Target, an HTH dtxR-type domain-containing protein from Bacillota: MKLHASGEDYLEAILVLKKKLDMVRSVDVARHMGVSKPSVCVAVNTLKDGGFLTMDEDHLLHLTDVGREVAEKIYERHCFFTEQLIAAGVDPETAEVDACRIEHVISNESFERLKEAAFRNQESEISALSKAIKDKPIE

Starting design, a 68-residue minibinder: SPPPSSEEIRRRIRRIELEMAIAAVMRKILAIKHILENDPNLSKRGRKRLEEEAERLIEELEELKAML

Computed backbone of the complex, before any changes:
Amino acid sequence: MKLHASGEDYLEAILVLKKKLDMVRSVDVARHMGVSKPSVCVAVNTLKDGGFLTMDEDHLLHLTDVGREVAEKIYERHCFFTEQLIAAGVDPETAEVDACRIEHVISNESFERLKEAAFRNQESEISALSKAIKDKPIE
Amino acid sequence: SPPPSSEEIRRRIRRIELEMAIAAVMRKILAIKHILENDPNLSKRGRKRLEEEAERLIEELEELKAML
């Protein structure tokens, strides 16, 4: 079954909530995402059928290995693009929205290359600044 | 391989968030660099304060990178 972008958003939400709450229920997801609980119930059932998550007898949500990998990938991309867009001068609210659009469609190879290039470029600029400050004449 | 525990998930998220903190500090340093290079009204005292702030942030950056 092919996972859609909305399903990836739910998996990402569960990942983030697991860090905060340890015990995650559908109501926690609904509150976090700002969506109705019936909508969450539909999404959870779809993701269960797809093998991305499970619900135990206490109605707690758990990511499967496949679900976790998807969630971690999307979360990392979201964080990266949000920060890169803000650094480029994009308004933070717009950056968040655009990051959410990009995170689902970029290939892993392109993402990894962009991440490496961004880090290297920024490190180079910071190193140059540090050297400029230290090399200033004492006079 | 075994299913990931909640602790493994938290550890992976913590690493991602540490990388985000590093990126945010780098952004602050580069904002200072931009001001130092482009602000025609920057006084000598103002320049010194910004340079001292950049040095402090560079030290913070190195501490964060050491936590990876």

The binder's first helix initially lies across target residues including K19, R68, Y75 and E76. Both binder helices also meet a helical stretch of the target bearing hydrophobic F119, I126, L129 and I133. All structures and binding outcomes here are computed, not measured.

## Mutant 1

Q: Binder I22, in helix 1, grazes target F119. How should I22→M rank against the starting design in predicted binding?

A: Level. Methionine also only grazes F119, while binder L61 loses target I126. The start remains the working design, which changes only when a mutant improves on it.

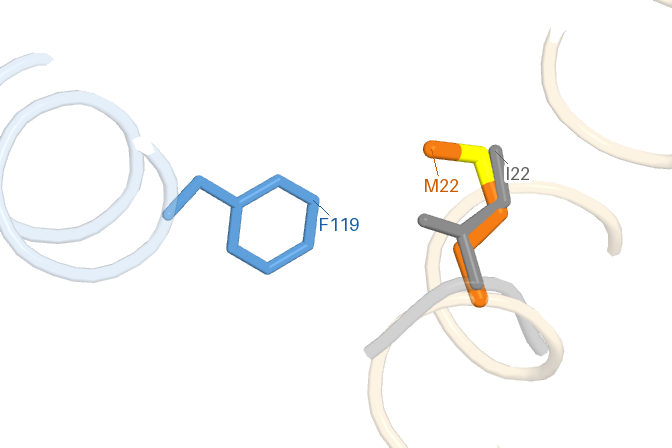
I22→M by target F119, old binder overlaid on the new pose, with the old side chain gray, the new orange and target residues blue. Throughout, dashed lines are the polar contacts of just the one model drawn; the discussion ignores those that don't recur across predictions.

## Mutant 2

Q: Binder P3, in the opening loop, brushes target D65. What is the predicted effect of P3→M?

A: Neutral. Methionine finds no lasting contact, suggesting that this position contributes little.

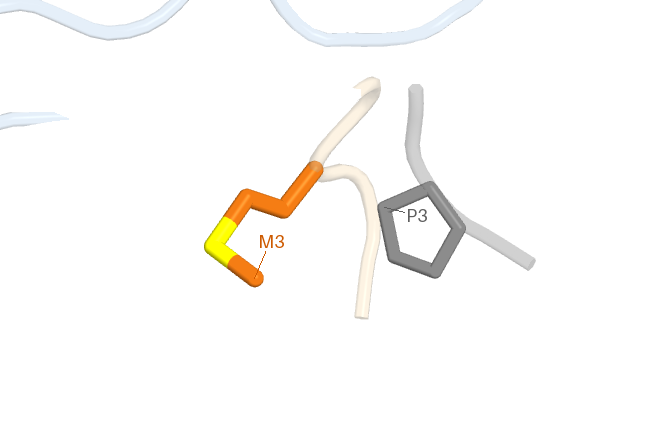
P3→M, old binder overlaid on the new pose, with no target residue near enough to draw.

## Mutant 3

Q: Binder A54, in helix 2, lightly touches target L129 and I133. Is A54→I predicted to make a better binder?

A: No, a far poorer one, which cannot be placed confidently on the target. The close approach of the helices probably leaves no room for a branched side chain.

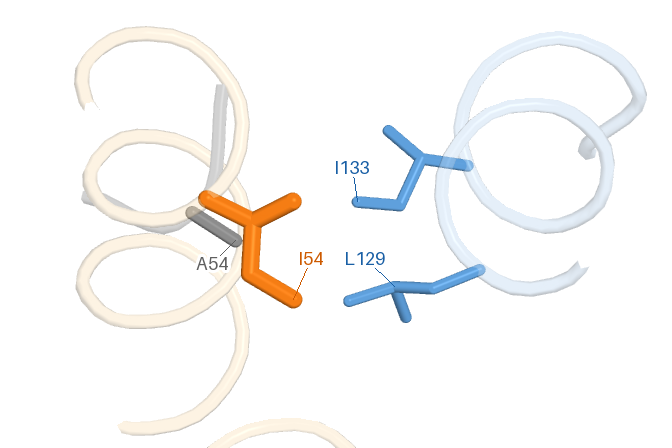
A54→I overlaid on the earlier pose, by target L129 and I133.

## Mutant 4

Q: Binder I29, in helix 1, rests on target I126; E51, in helix 2, meets target I133 and salt-bridges K136. True or false: I29→L with E51→Y leaves predicted binding about equal?

A: False; it is worse. Leucine keeps I126 and adds target L129. Tyrosine keeps both neighbors but forfeits the salt bridge, and binder L61 loses I126. Either substitution could be responsible.

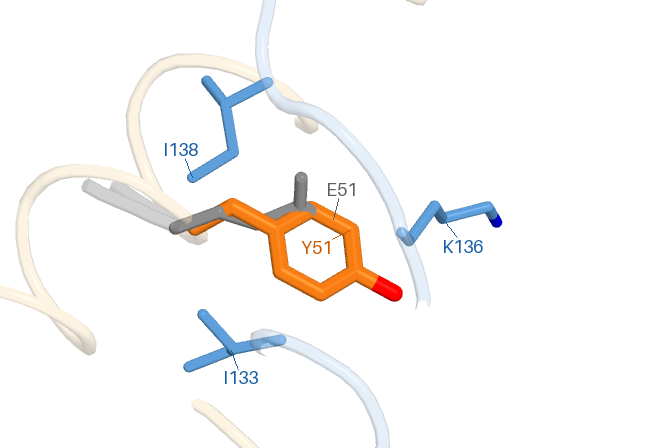
E51→Y by target I133, K136 and I138.

## Mutant 5

Q: Binder R47, in helix 2, just reaches target K136. Is modelled binding better with R47→W?

A: No, about the same. Tryptophan also just reaches K136, apparently finding little surface to cover. Elsewhere, binder I16 gains target E72.

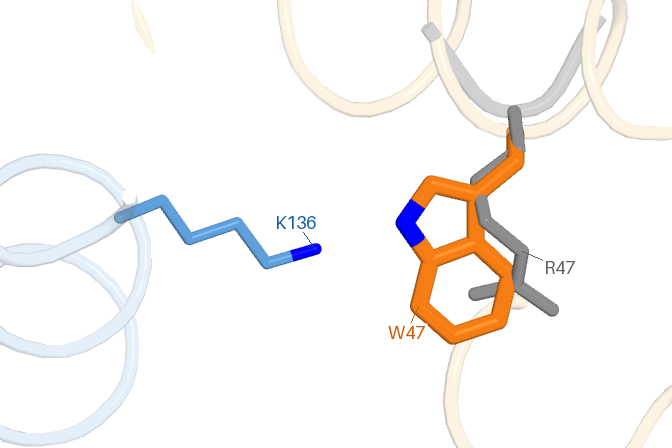
R47→W by target K136.

## Mutant 6

Q: Binder M26, in helix 1, nestles among target F119, Q122, E123 and I126. Would M26→T change predicted binding?

A: Essentially not. The shorter threonine keeps only Q122 and I126, and binder I29, L30 and L61 lose I126. The contacts do not explain this tolerance.

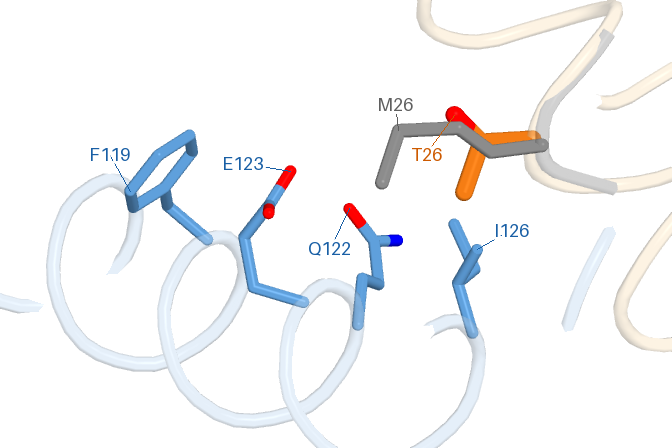
M26→T by target F119, Q122, E123 and I126.

## Mutant 7

Q: Binder L30, in helix 1, lies against target Q122, E125 and I126. Where does L30→I rank in predicted binding?

A: Level with the working design. Isoleucine loses I126 but keeps the others, perhaps enough for a similarly hydrophobic residue. Binder P4 and R12 also lose their packing against target R68 and E72, respectively, along with R12's salt bridge.

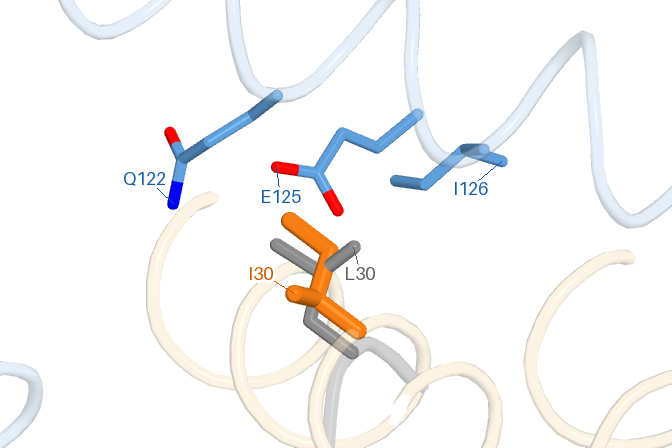
L30→I by target Q122, E125 and I126.

## Mutant 8

Q: Binder A23, in helix 1, has no stable target contact. What is the predicted effect of A23→K?

A: Strongly positive, and this becomes the working design. Lysine only skims target F80, but the pose shifts. Binder I9 gains target D65, V66 and E69, while binder R12 escapes the like charge of target R68. Binder P4 leaves R68, and R10 loses its salt bridge to target D22. The gain plausibly reflects this reseating more than lysine's own contact.

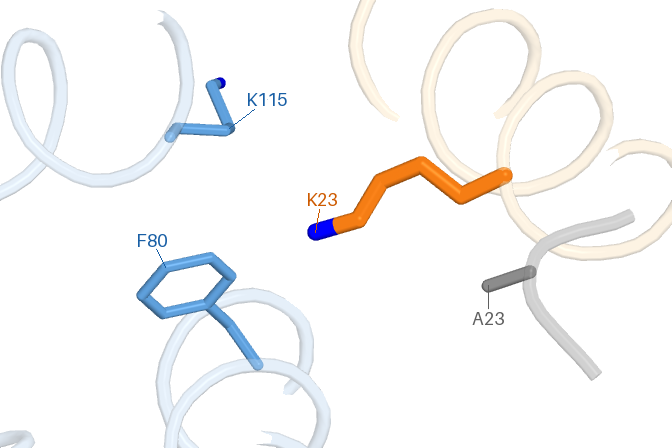
A23→K by target F80 and K115.

## Mutant 9

Q: Binder loop residue N41 makes no lasting contact, and E55, in helix 2, rests on target I133. Is N41→R with E55→M predicted to make a better binder?

A: No, it is on par with the working design. Arginine stays unengaged, methionine adds target S130 and K134, and binder I9 loses target V66. Neither substitution is kept here.

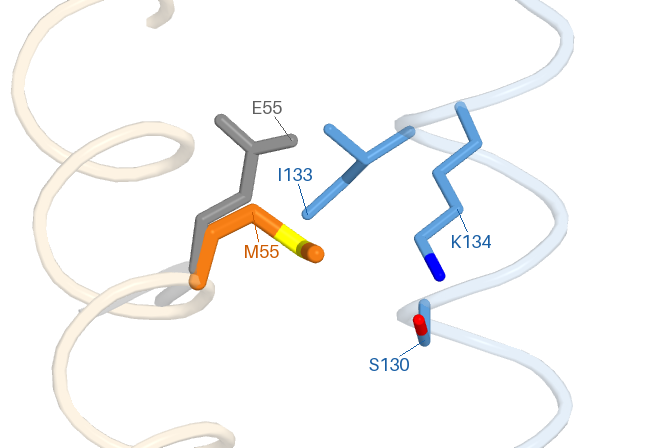
E55→M by target S130, I133 and K134.

## Mutant 10

Q: Binder E17, in helix 1, now salt-bridges target R68 but sits near acidic E72; binder E55 meets target I133. True or false: E17→Q with E55→M leaves predicted binding about equal?

A: False; it is better, and both substitutions join the working design. Glutamine gives up the salt bridge but touches and hydrogen-bonds to E72, while methionine covers target I133 and K134. Since E55→M brought no gain alongside N41→R, relief of charge repulsion is a plausible reason, though E17→Q is not tested alone.

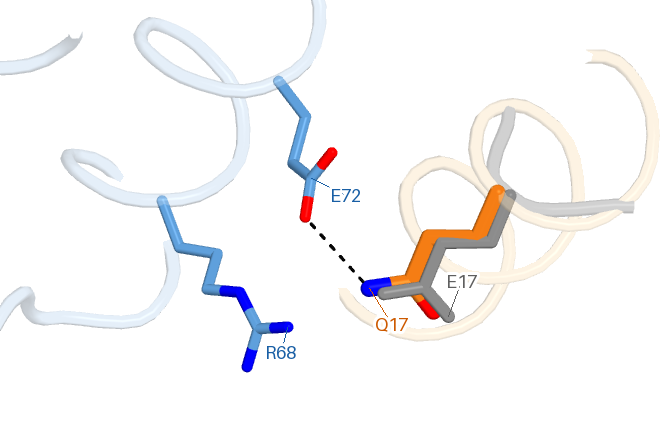
E17→Q by target R68 and E72.

## Mutant 11

Q: In helix 1, binder I16 contacts target E72, K73 and E76, and binder M20 contacts target Y75, E76 and C79. Is modelled binding better with I16→Y and M20→R?

A: No, far worse. Tyrosine loses E72. Arginine keeps Y75 and salt-bridges E72, but loses E76 and C79 and approaches the target's positive K19. Poorer packing and repulsion may both contribute; the substitutions' effects cannot be separated.

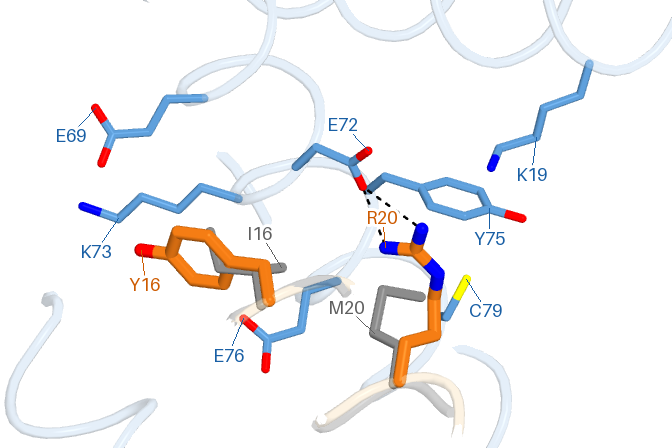
I16→Y and M20→R by target K19, E72, K73, Y75, E76 and C79.

## Mutant 12

Q: Binder I9, early in helix 1, sits against target D65, V66 and E69. Would I9→N change predicted binding?

A: Yes, it becomes much weaker. Asparagine holds no steady contact, binder R10 loses its packing and salt bridge with D65, and R12 stops packing against E69. Isoleucine's hydrophobic bulk probably anchors this end of the helix in a way a polar amide cannot.

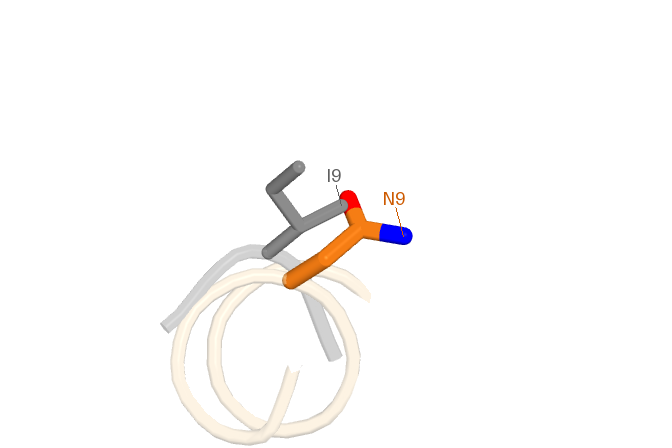
I9→N, old binder overlaid on the new pose, with no target residue near enough to draw.

## Mutant 13

Q: In helix 1, binder K23 now brushes target E83, while binder K33 meets target L129 and salt-bridges E125. Where does K23→G with K33→R rank in predicted binding?

A: Level with the working design. Arginine preserves K33's charge and contacts. Glycine makes no lasting contact, suggesting that lysine at 23 is dispensable by this stage.

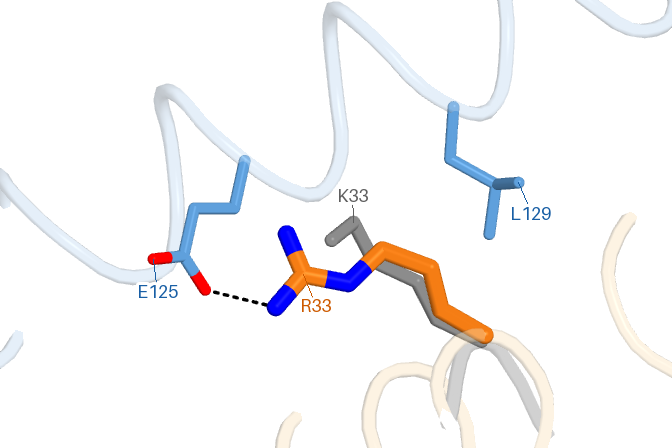
K33→R by target E125 and L129.

## Mutant 14

Q: Binder E51 touches target I133 and salt-bridges K136. What is the predicted effect of E51→K?

A: Neutral. Lysine keeps I133 without the salt bridge, so losing that bridge alone probably does not explain mutant 4.

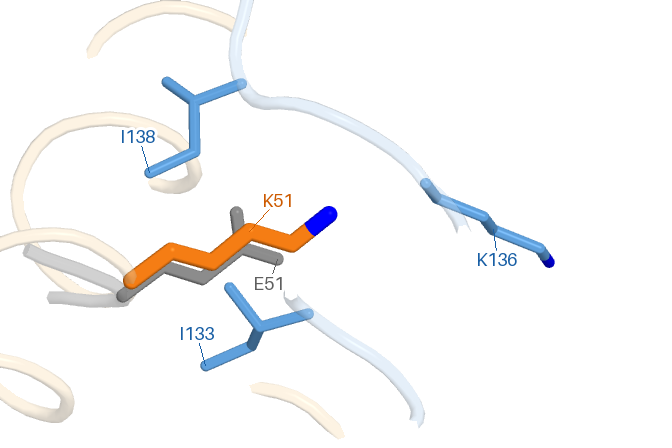
E51→K by target I133, K136 and I138.

## Mutant 15

Q: Binder I22 grazes target F119, and binder A54 grazes target L129 and I133. Is I22→L with A54→T predicted to make a better binder?

A: No, a far poorer one, with no reliable placement. Crowding at 54 is the likelier cause, given mutant 3 and the tolerance of methionine at 22, but leucine may contribute.

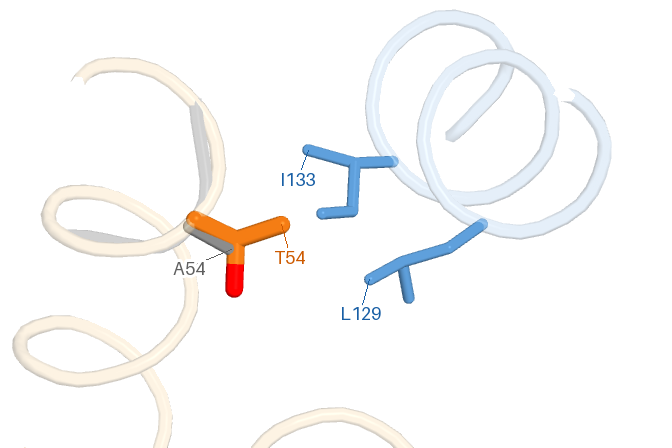
A54→T overlaid on the earlier pose, by target L129 and I133.

## Mutant 16

Q: Binder K23 makes only glancing contact with target E83. True or false: K23→Y leaves predicted binding about equal?

A: True. Tyrosine lies against target F80, F119 and Q122 and hydrogen-bonds to Q84, yet the added contacts bring no evident benefit.

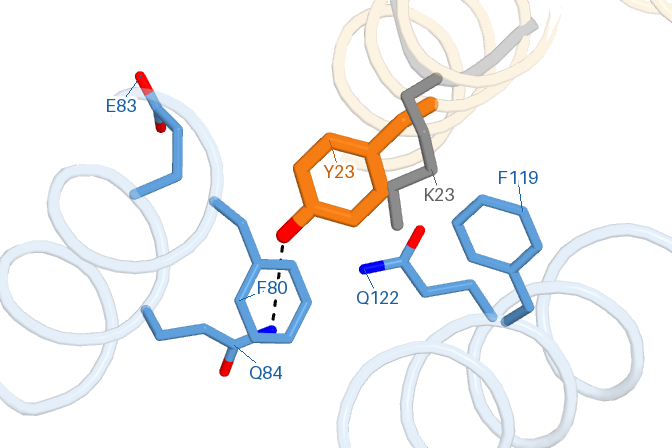
K23→Y by target F80, E83, Q84, F119 and Q122.

## What the target wants

The best design is mutant 10, carrying E17→Q, A23→K and E55→M: SPPPSSEEIRRRIRRIQLEMAIKAVMRKILAIKHILENDPNLSKRGRKRLEEEAMRLIEELEELKAML

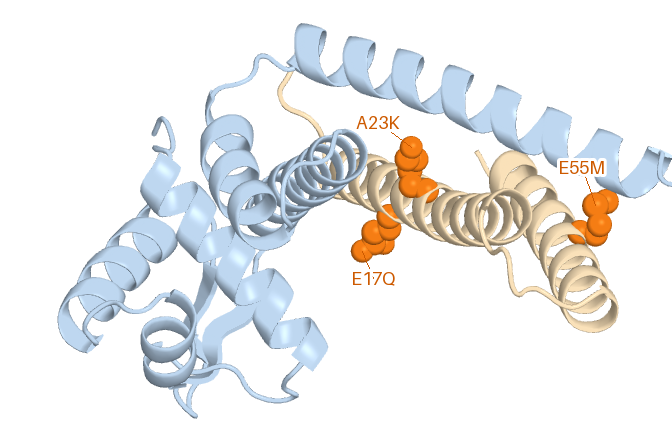
The final complex, target pale blue and binder pale orange, with E17→Q, A23→K and E55→M as orange spheres.

This design is predicted to bind far better than the start, with a confidently modelled interface. Along target D65 to C79, the predictions favor hydrophobic binder residues at 9, 16 and 20, with R10 and R12 supplying salt bridges. They also favor neutral Q17 beside target E72, in combination with M55. Binder M26, I29, L30, I58 and L61 surround target I126, although threonine at 26 and isoleucine at 30 are tolerated. Either lysine or arginine at 33 suits target E125. Lysine at 23 improves on alanine, but the position later accepts very different side chains.

The predictions favor keeping alanine at 54 and avoiding branched residues there, asparagine at 9, and the pairs Y16 with R20 and L29 with Y51.